# Editing a minibinder against a bacterial SET domain methyltransferase

Target, a bacterial SET domain-containing protein-lysine N-methyltransferase: MNNGYELLTCKDKGQGIFATKQFHSGEIVMVGVIEKDNIDENHSHASQMGEFRYALHGGEITKVNHSCNPNCGINLNNAGAHDFIAMHPIEIGEEVTFDYAMRNYIIEHFPYTCCCGAKNCRGRITGWKDLPESFKSTYKGYVAPYLIEIDVQLKN

Starting binder, 75 residues: MKKIIKFLIKIVKKLERIASRLYLKLRKKSSSKKISKIIKKIHDKISDILFKIHKFLLKLLGYPTRSNSKDYADD

Structure prediction before any mutation:
């Protein structure tokens, strides 16, 4: 089955997921599958699915890199996993990326300087908790719903 | 040398996890939005300190950091 993407590994540059077909805005780029739910720890291969819930997604979706100017957002699918949805058109050869803050409220296992190359790069990969409001407004409709609920609780 | 640094990294990772879990627990127990904002500010400061320590310890091991990859943490 042609999924329209492939994992590429460069000797000195690491891994990434790249489009092998054109995707239109709103199109599902990658379907999420949870391999293990309700794990005790958040770690580099885990996803925060709720305030106190962590899970491991399976397959190549785990190789999707972070960008501070991503081309994909998050949508909760029928299995309770996260699909990657094109936020705008994606061309053949373009790297598939999302902002890790779109599904994680707190990320503390990534103590690295972000080098995604985006003009608006924040310099640090963090969760939604630490995301500036200017970024949050650009992601409307493409983030895990529990993140929005947390912000509603805190604003008033 | 390297063994001590790796041990310190394990400690920092544990502290990061504890700080995050405590923040979420305290935030959930708080009914006051003012108290919740104070708890968030405290956690923001602790998280920033732990991030800087973690990053520094990785640099002491000479590891290149890959800012966009989830595979890095498997070292």
């Amino acid at each position: 089955m042609n999924n329209g993407y492939e994992l590429l590994t460069c000797k000195d540059k690491g891994q990434g997921i790249f489009a092998t077909k054109q995707f239109h805005s709103g199109e599902i780029v990658m379907v999420g599958v949870i391999e293990k739910d309700n794990i005790d720890e958040n770690h580099s291969h885990a996803s925060q699915m709720g305030e106190f819930r962590y899970a491991l997604h399976g397959g190549e979706i785990t190789k999707v890199n972070h960008s501070c100017n991503p081309n994909c957002g998050i949508n909760l699918n029928n299995a309770g996993a996260h699909d990657f949805i094109a936020m705008h058109p994606i061309e053949i050869g373009e790297e598939v990326t999302f902002d890790y803050a779109m599904r994680n409220y707190i990320i503390e296992h990534f103590p690295y300087t972000c080098c995604c190359g985006a003009k608006n790069c924040r310099g640090r990969i963090t969760g939604w908790k630490d995301l500036p409001e200017s970024f949050k407004s650009t992601y409307k409709g493409y983030v895990a719903p529990y993140l929005i609920e947390i912000d509603v609780q805190l604003k008033n | 040398m390297k063994k001590i640094i790796k041990f310190l990294i394990k400690i920092v990772k544990k502290l990061e996890r504890i700080a995050s879990r405590l923040y979420l627990k305290l935030r959930k127990k708080s009914s006051s939005k003012k108290i919740s904002k104070i708890i968030k500010k405290i956690h923001d400061k602790i998280s920033d300190i732990l991030f800087k320590i973690h990053k520094f310890l990785l640099k002491l091991l000479g590891y290149p950091t890959r800012s966009n990859s989830k595979d890095y943490a498997d070292d």

The binder has two helices and a C-terminal tail, and its site on the target is mostly loops. Helix 1 runs past the target's acidic E41, E51 and E108 and over a hydrophobic patch formed by F52, Y105 and I106. Helix 2 meets the target's basic K129 and R124, then the rings of P111 and Y112. The tail continues along target residues T113 to C116, toward K63, S44 and H45.

All structures and binding effects here are computed, and none is measured. Each mutant is made from, and compared with, the parent sequence, meaning the best design up to that point.

## E16R and R66G

Adding E16R and R66G to the binder should make binding much tighter. On helix 1, E16 sits against target E108, one carboxylate beside another. The arginine turns that repulsion into a salt bridge and hydrogen bonds to the E108 backbone, although it also comes near target R124. In the tail, position 66 only grazes the target as either arginine or glycine. Charge relief is a plausible contributor in this background, as is a more flexible tail, but the two cannot be separated. Both edits are carried forward in the new parent sequence.

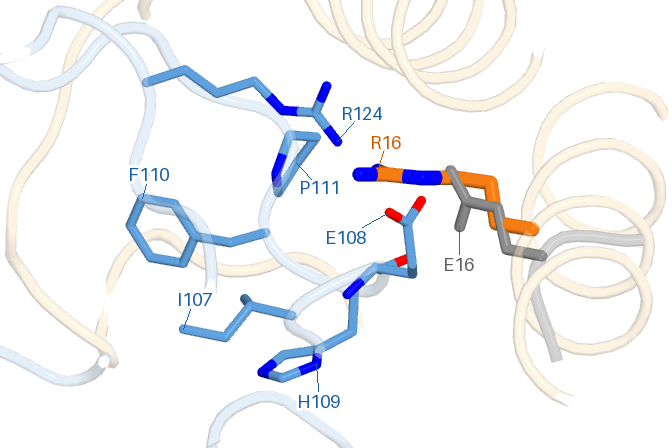
E16R, with the old side chain in gray, the new one in orange, and target residues including E108, F110 and R124 in blue. Dashes in these pictures mark polar contacts in a single prediction; the text counts only contacts that most of the models share.

## R16K and L24F

Predicted affinity after R16K and L24F is about unchanged. Lysine keeps the hydrogen bond to the backbone of target E108 but loses the salt bridge, which suggests that bridge is dispensable. Farther along helix 1, the phenylalanine stays on target Y105 and I106 while trading E51 and F52 for L154. The larger ring rearranges the contacts with no evident net benefit, and neither edit is kept.

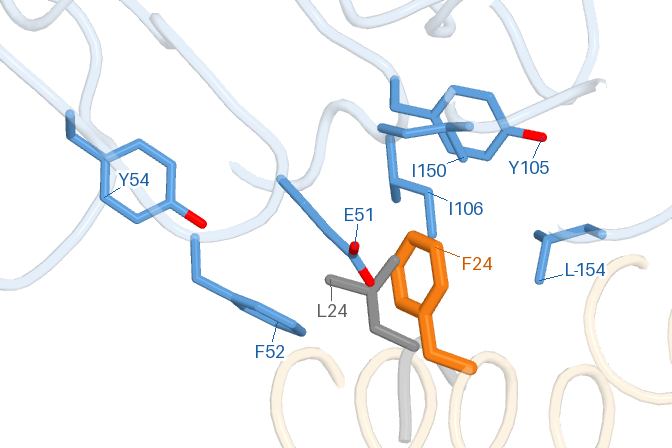
L24F beside target F52, Y105, I106 and L154.

## R16K and N68L

Versus the parent sequence, the mutant with R16K and N68L is predicted to bind worse. The lysine behaves as before. In the tail, N68 lies against target H66 and hydrogen bonds to its backbone, whereas leucine loses H66 and touches only C115 and C116. Since R16K is tolerated alongside L24F, suspicion falls on replacing the amide with a side chain that cannot hydrogen bond.

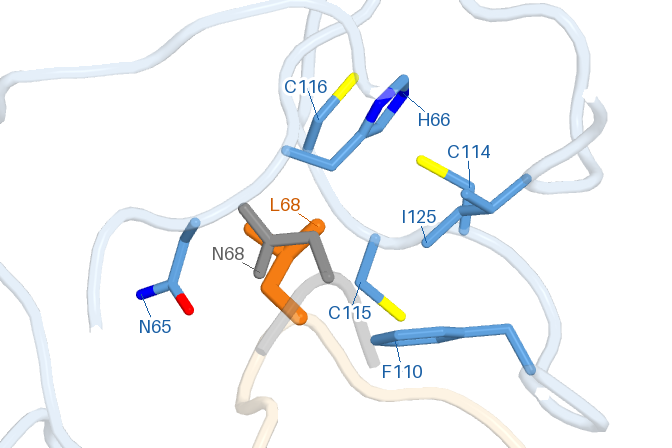
N68L near target H66, C115 and C116.

## T65W and A73W

In the models, T65W with A73W appears to compromise binding severely. Both edits are in the tail. T65 pairs backbone to backbone with target T113, and W65 gives this up to lean on Y112. W73 keeps the alanine's contacts with target S44 and F110 and also reaches Y100, Y112 and I125. Meanwhile, binder R16 loses its salt bridge to target E108, and binder S47 its hydrogen bond to the same residue. The bulky indoles may gain surface at the expense of polar contacts that position the binder.

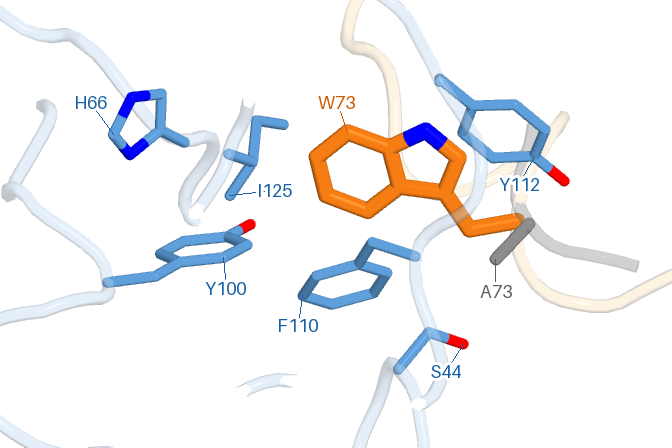
A73W among target S44, Y100, F110, Y112 and I125.

## R17Y and K28E

Introducing R17Y and K28E decreases the binder's computed affinity. Each removes a salt bridge from helix 1: R17 pairs with target E41, and K28 with target E51 while resting on F52. Both replacements make only glancing contact, and E28 brings a negative charge to an already acidic neighborhood. This edge of the site seems to prefer basic partners, though either edit could account for most of the loss.

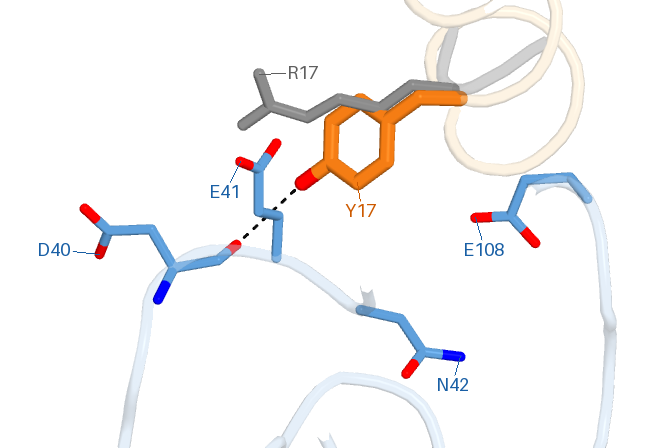
R17Y near target D40, E41, N42 and E108.

## K40Y and F51L

The expected effect of K40Y and F51L is weaker binding. On helix 2, K40 forms a salt bridge with target D130 but lies close to the like charge of K129. Tyrosine drops both charge interactions and spreads over target Y105, I106, K129 and L154. Binder F51 rests on target P111, Y112 and R124; leucine keeps P111 but moves toward E108, H109 and F110. A flat aromatic ring may suit proline, tyrosine and guanidinium surfaces better than a branched side chain does.

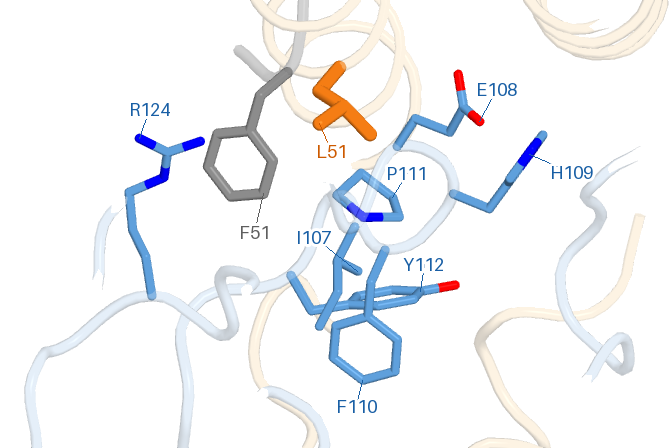
F51L with target E108 through Y112 and R124.

## R17K and L24F

Adding R17K and L24F should make binding weaker. Lysine preserves the salt bridge to target E41, and this time the phenylalanine touches the same target residues as leucine: E51, F52, Y105 and I106. Elsewhere, binder R27 leaves target Y105, while binder H43 gains contact with target I106 and K129. These contacts do not explain the loss.

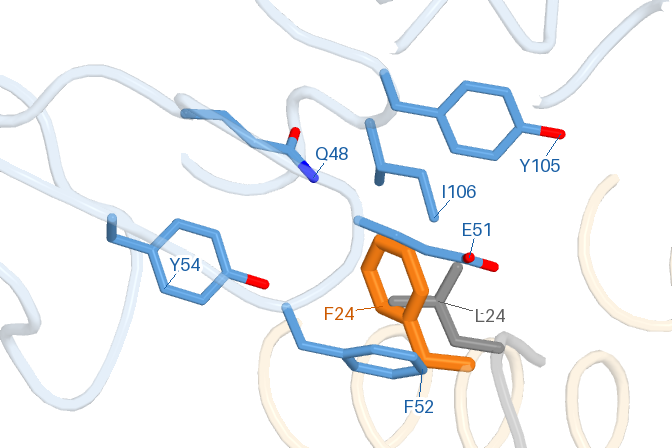
L24F against target E51, F52, Y105 and I106.

## R16M and H54E

Modelled affinity after R16M and H54E is sharply reduced. Methionine can make neither the salt bridge nor the side-chain hydrogen bond of arginine, and it scarcely reaches target E108. On helix 2, H54 lies on target P111, whereas the glutamate contacts Y112. The whole binder shifts, and its R17 loses the salt bridge to target E41. Disturbing both helices at once probably unseats them from this target loop.

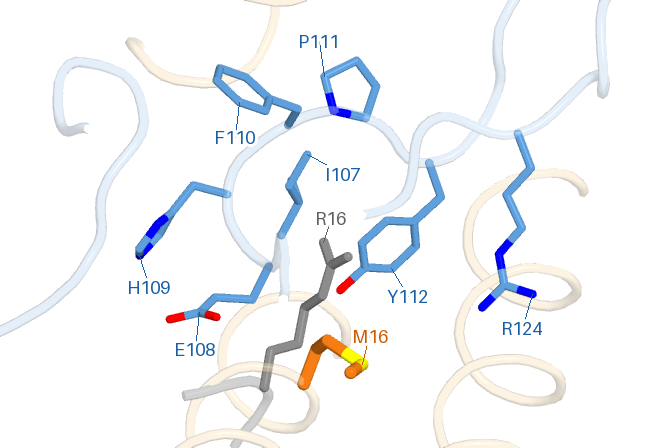
R16M near target E108, F110, P111 and R124.

## F51L and S67T

Compared with the parent sequence, the F51L and S67T mutant is expected to bind worse. L51 holds only target P111, giving up Y112 and R124. The tail edit looks mild: threonine keeps the serine's backbone hydrogen bond to target T113 and its contact with Y112, and adds F110. The missing aromatic ring is the likelier cause, although binder R16 also loses its salt bridge to target E108.

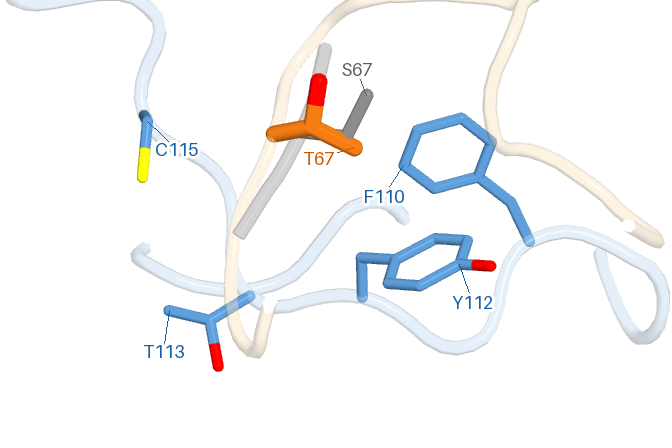
S67T beside target F110, Y112, T113 and C115.

## F51L and K70M

By prediction, F51L with K70M appears to compromise binding. Here L51 retains target P111 and R124 but again misses Y112. In the tail, K70 lies along target S44, H45 and Y100, near the positive R103. Methionine escapes that repulsion and makes a backbone hydrogen bond to target Y100, but leaves S44 and H45. All three F51L mutants fare worse and lose the contact between position 51 and target Y112, which implicates that edit without isolating it.

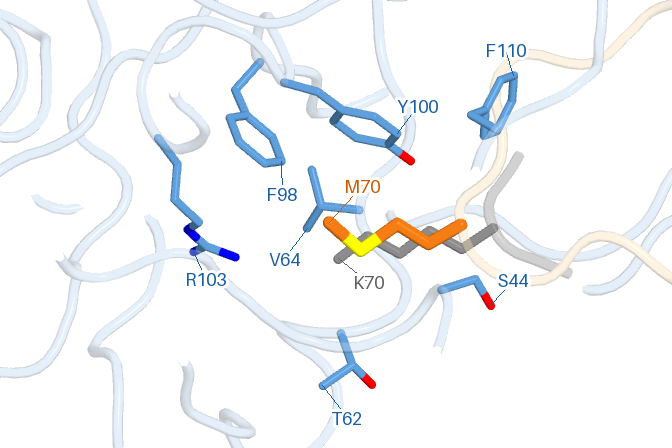
K70M near target S44, Y100 and R103.

## R16Q and L24F

Introducing R16Q and L24F greatly decreases predicted affinity. Glutamine still touches target E108, but with neither the salt bridge nor the hydrogen bond to its backbone. F24 keeps the leucine's partners. The useful comparison is the R16K and L24F mutant, which differs only at position 16 and roughly matches the parent sequence. In this background lysine is clearly preferred to glutamine, perhaps for its charge or for the hydrogen bond it preserves.

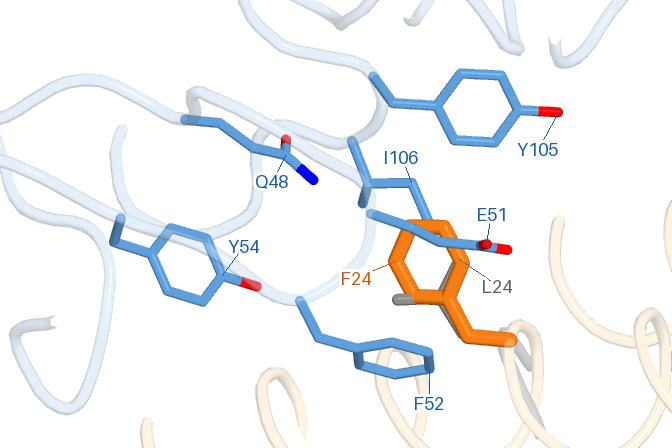
L24F with target E51, F52, Y54, Y105 and I106.

## R27M and N68Y

The computed effect of R27M and N68Y is that binding gets weaker. Near the end of helix 1, R27 forms a salt bridge with target E51 and lies against Y105 and L154; methionine keeps only L154. In the tail, Y68 turns toward target K13 and N65, retaining C115 but abandoning H66 and C116. Either edit could matter, though both replacements of N68 break the hydrogen bonds to target H66, consistent with a spot suited to a small amide.

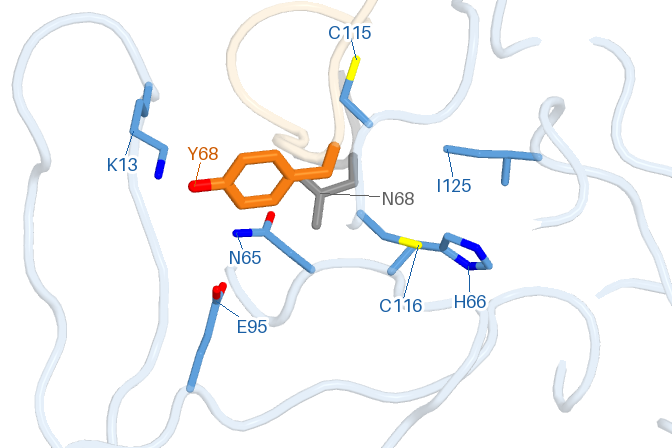
N68Y among target K13, N65, H66, C115 and C116.

## L24A and S47N

Adding L24A and S47N should make binding much weaker. Alanine is too short to span the hydrophobic patch, so it touches target F52 and loses E51, Y105 and I106. On helix 2, S47 hydrogen bonds to target E108 and R124, while the larger asparagine only brushes R124. Lost hydrophobic burial and lost hydrogen bonds may both contribute.

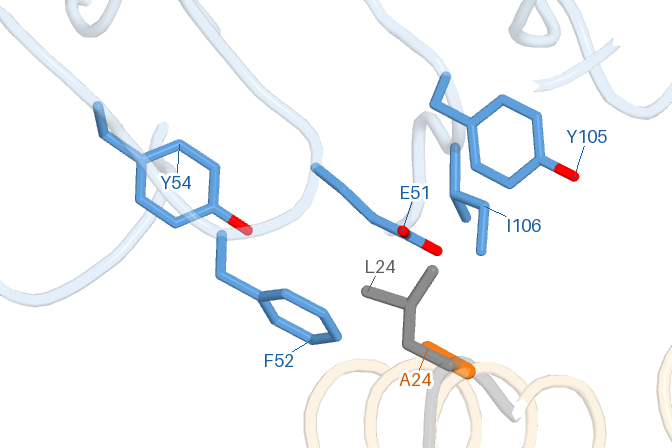
L24A facing target E51, F52, Y105 and I106.

## H54Y and K55L

Predicted affinity after H54Y and K55L is greatly reduced. On helix 2, tyrosine sits on target P111 as the histidine does. Next door, K55 lays its aliphatic stem over target P111 and Y112 and hydrogen bonds to T113, whereas leucine keeps only Y112. Binder R16 and S47 also lose polar links to target E108. Lysine's long stem and polar tip seem well matched to this spot, but the larger ring at 54 may share the blame.

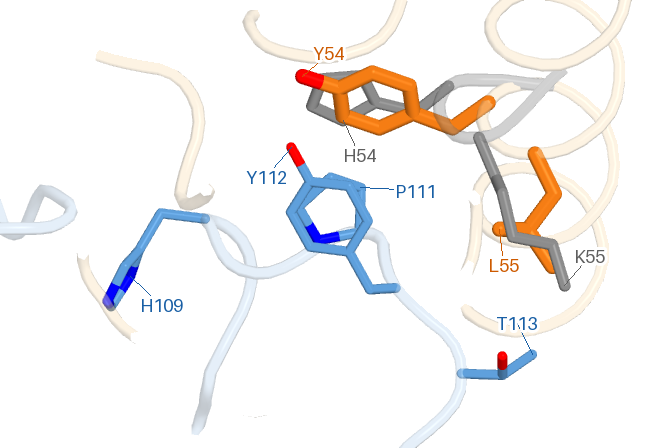
K55L and H54Y beside target H109, P111, Y112 and T113.

## K40D and K70P

Versus the parent sequence, the mutant with K40D and K70P is predicted to bind better. Each edit removes a lysine from beside a positive target residue, K129 for position 40 and R103 for position 70. D40 makes no lasting contact, so the salt bridge to target D130 goes too. P70 leaves target S44, H45 and Y100 for K63 and N65.

Elsewhere, binder D48 gains a salt bridge to target R124, and binder S67 a backbone hydrogen bond to target C115, while binder R16 and R27 lose their salt bridges. Less repulsion and a tail stiffened by proline could explain the gain. Simply removing either lysine is no guarantee, since the mutants containing K40Y and K70M, both with F51L, fare worse. K40D and K70P join the parent sequence.

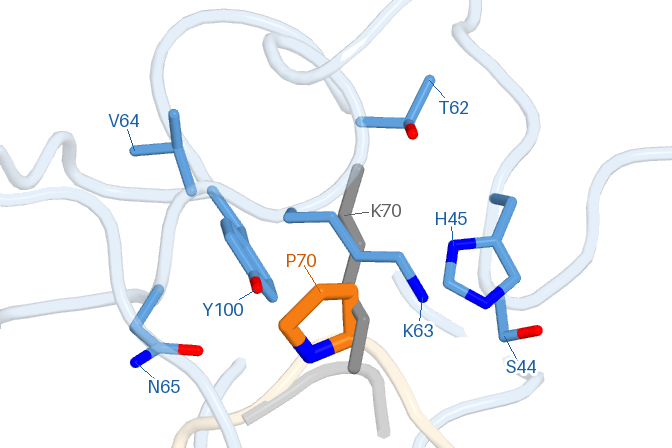
K70P with target S44, H45, K63, N65 and Y100.

## R16K and F51W

In the models, R16K with F51W appears to be neutral. In the new parent sequence, R16 hydrogen bonds to the backbones of target E108 and F110, and lysine keeps only the E108 bond. Tryptophan preserves the contacts of F51 with target P111, Y112 and R124 and adds a hydrogen bond to the Y112 backbone. That fits a preference for an aromatic ring at 51, but neither edit is kept.

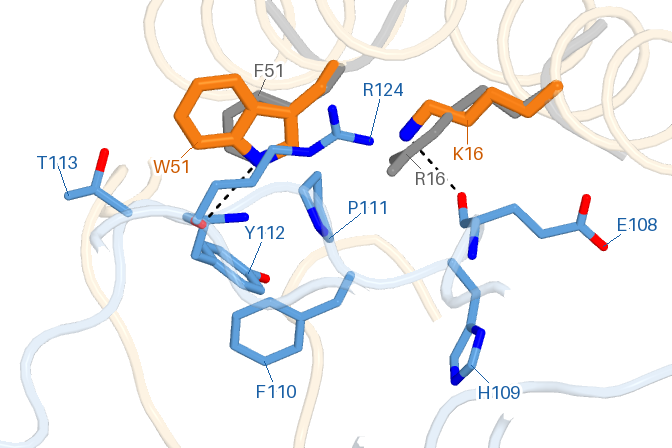
F51W and R16K with target E108, F110, P111, Y112 and R124.

## R16E and G66R

Introducing R16E and G66R leaves predicted affinity about unchanged. These edits restore the starting residues, so the pair responsible for the large early gain makes little difference once D40 and P70 are present. E16 still touches target E108 but now hydrogen bonds to H109, which binder K13 also contacts. R66 settles against target T113 and C115, which glycine only skims. These contacts may offset the unfavorable charge, and they argue against a strict need for a cation at 16. The parent sequence stays as it is.

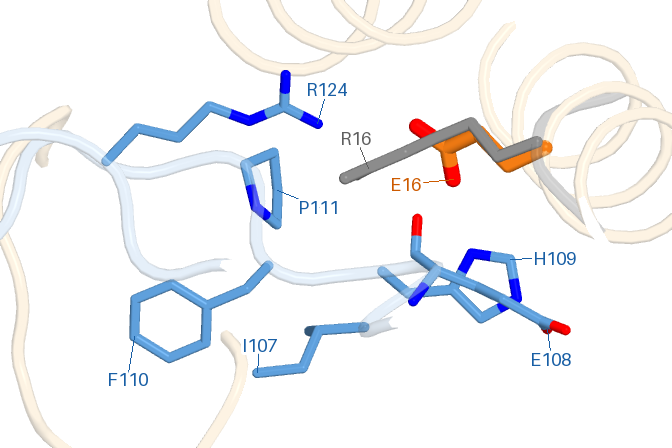
R16E near target E108, H109, F110 and R124.

## The design with E16R, K40D, R66G and K70P

The best design overall, predicted to bind far better than the starting binder, is: MKKIIKFLIKIVKKLRRIASRLYLKLRKKSSSKKISKIIDKIHDKISDILFKIHKFLLKLLGYPTGSNSPDYADD

Its interface is modelled with confidence.

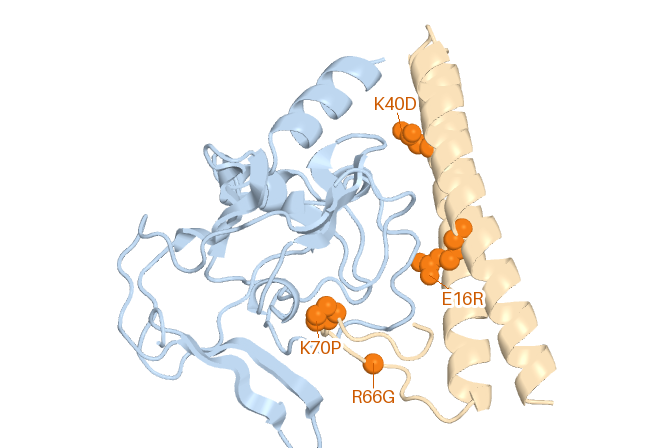
The whole final complex, with the target pale blue, the binder pale orange, and the side chains that differ from the start as orange spheres.

## What this target wants from a binder

Because the edits come in pairs, most preferences at single positions are inferences. On helix 1, the predictions favor a substantial hydrophobic residue at 24 to cover target F52, Y105 and I106. Leucine serves, and phenylalanine shows no advantage. They also favor keeping binder R17, R27 and K28 along the edge bearing target E41 and E51. Position 16 does best when it hydrogen bonds to the target's E108 to F110 loop. Arginine and lysine can, as can glutamate in the design carrying D40, R66 and P70, while the methionine and glutamine mutants fare poorly.

On helix 2, the predictions favor an aromatic ring at 51, with H54 and K55, around target P111 and Y112, and a small polar S47 beside target R124. In the tail, they favor backbone pairing of T65 and S67 with target T113, and an asparagine at 68 to hold target H66. Aspartate at 40 and proline at 70 together are preferred to lysines that face positive target residues.

The changes to avoid, on these predictions, are shrinking the side chains at 24 and 51, stripping basic residues from the acidic edge, and trading hydrogen bonds in the tail for hydrophobic bulk.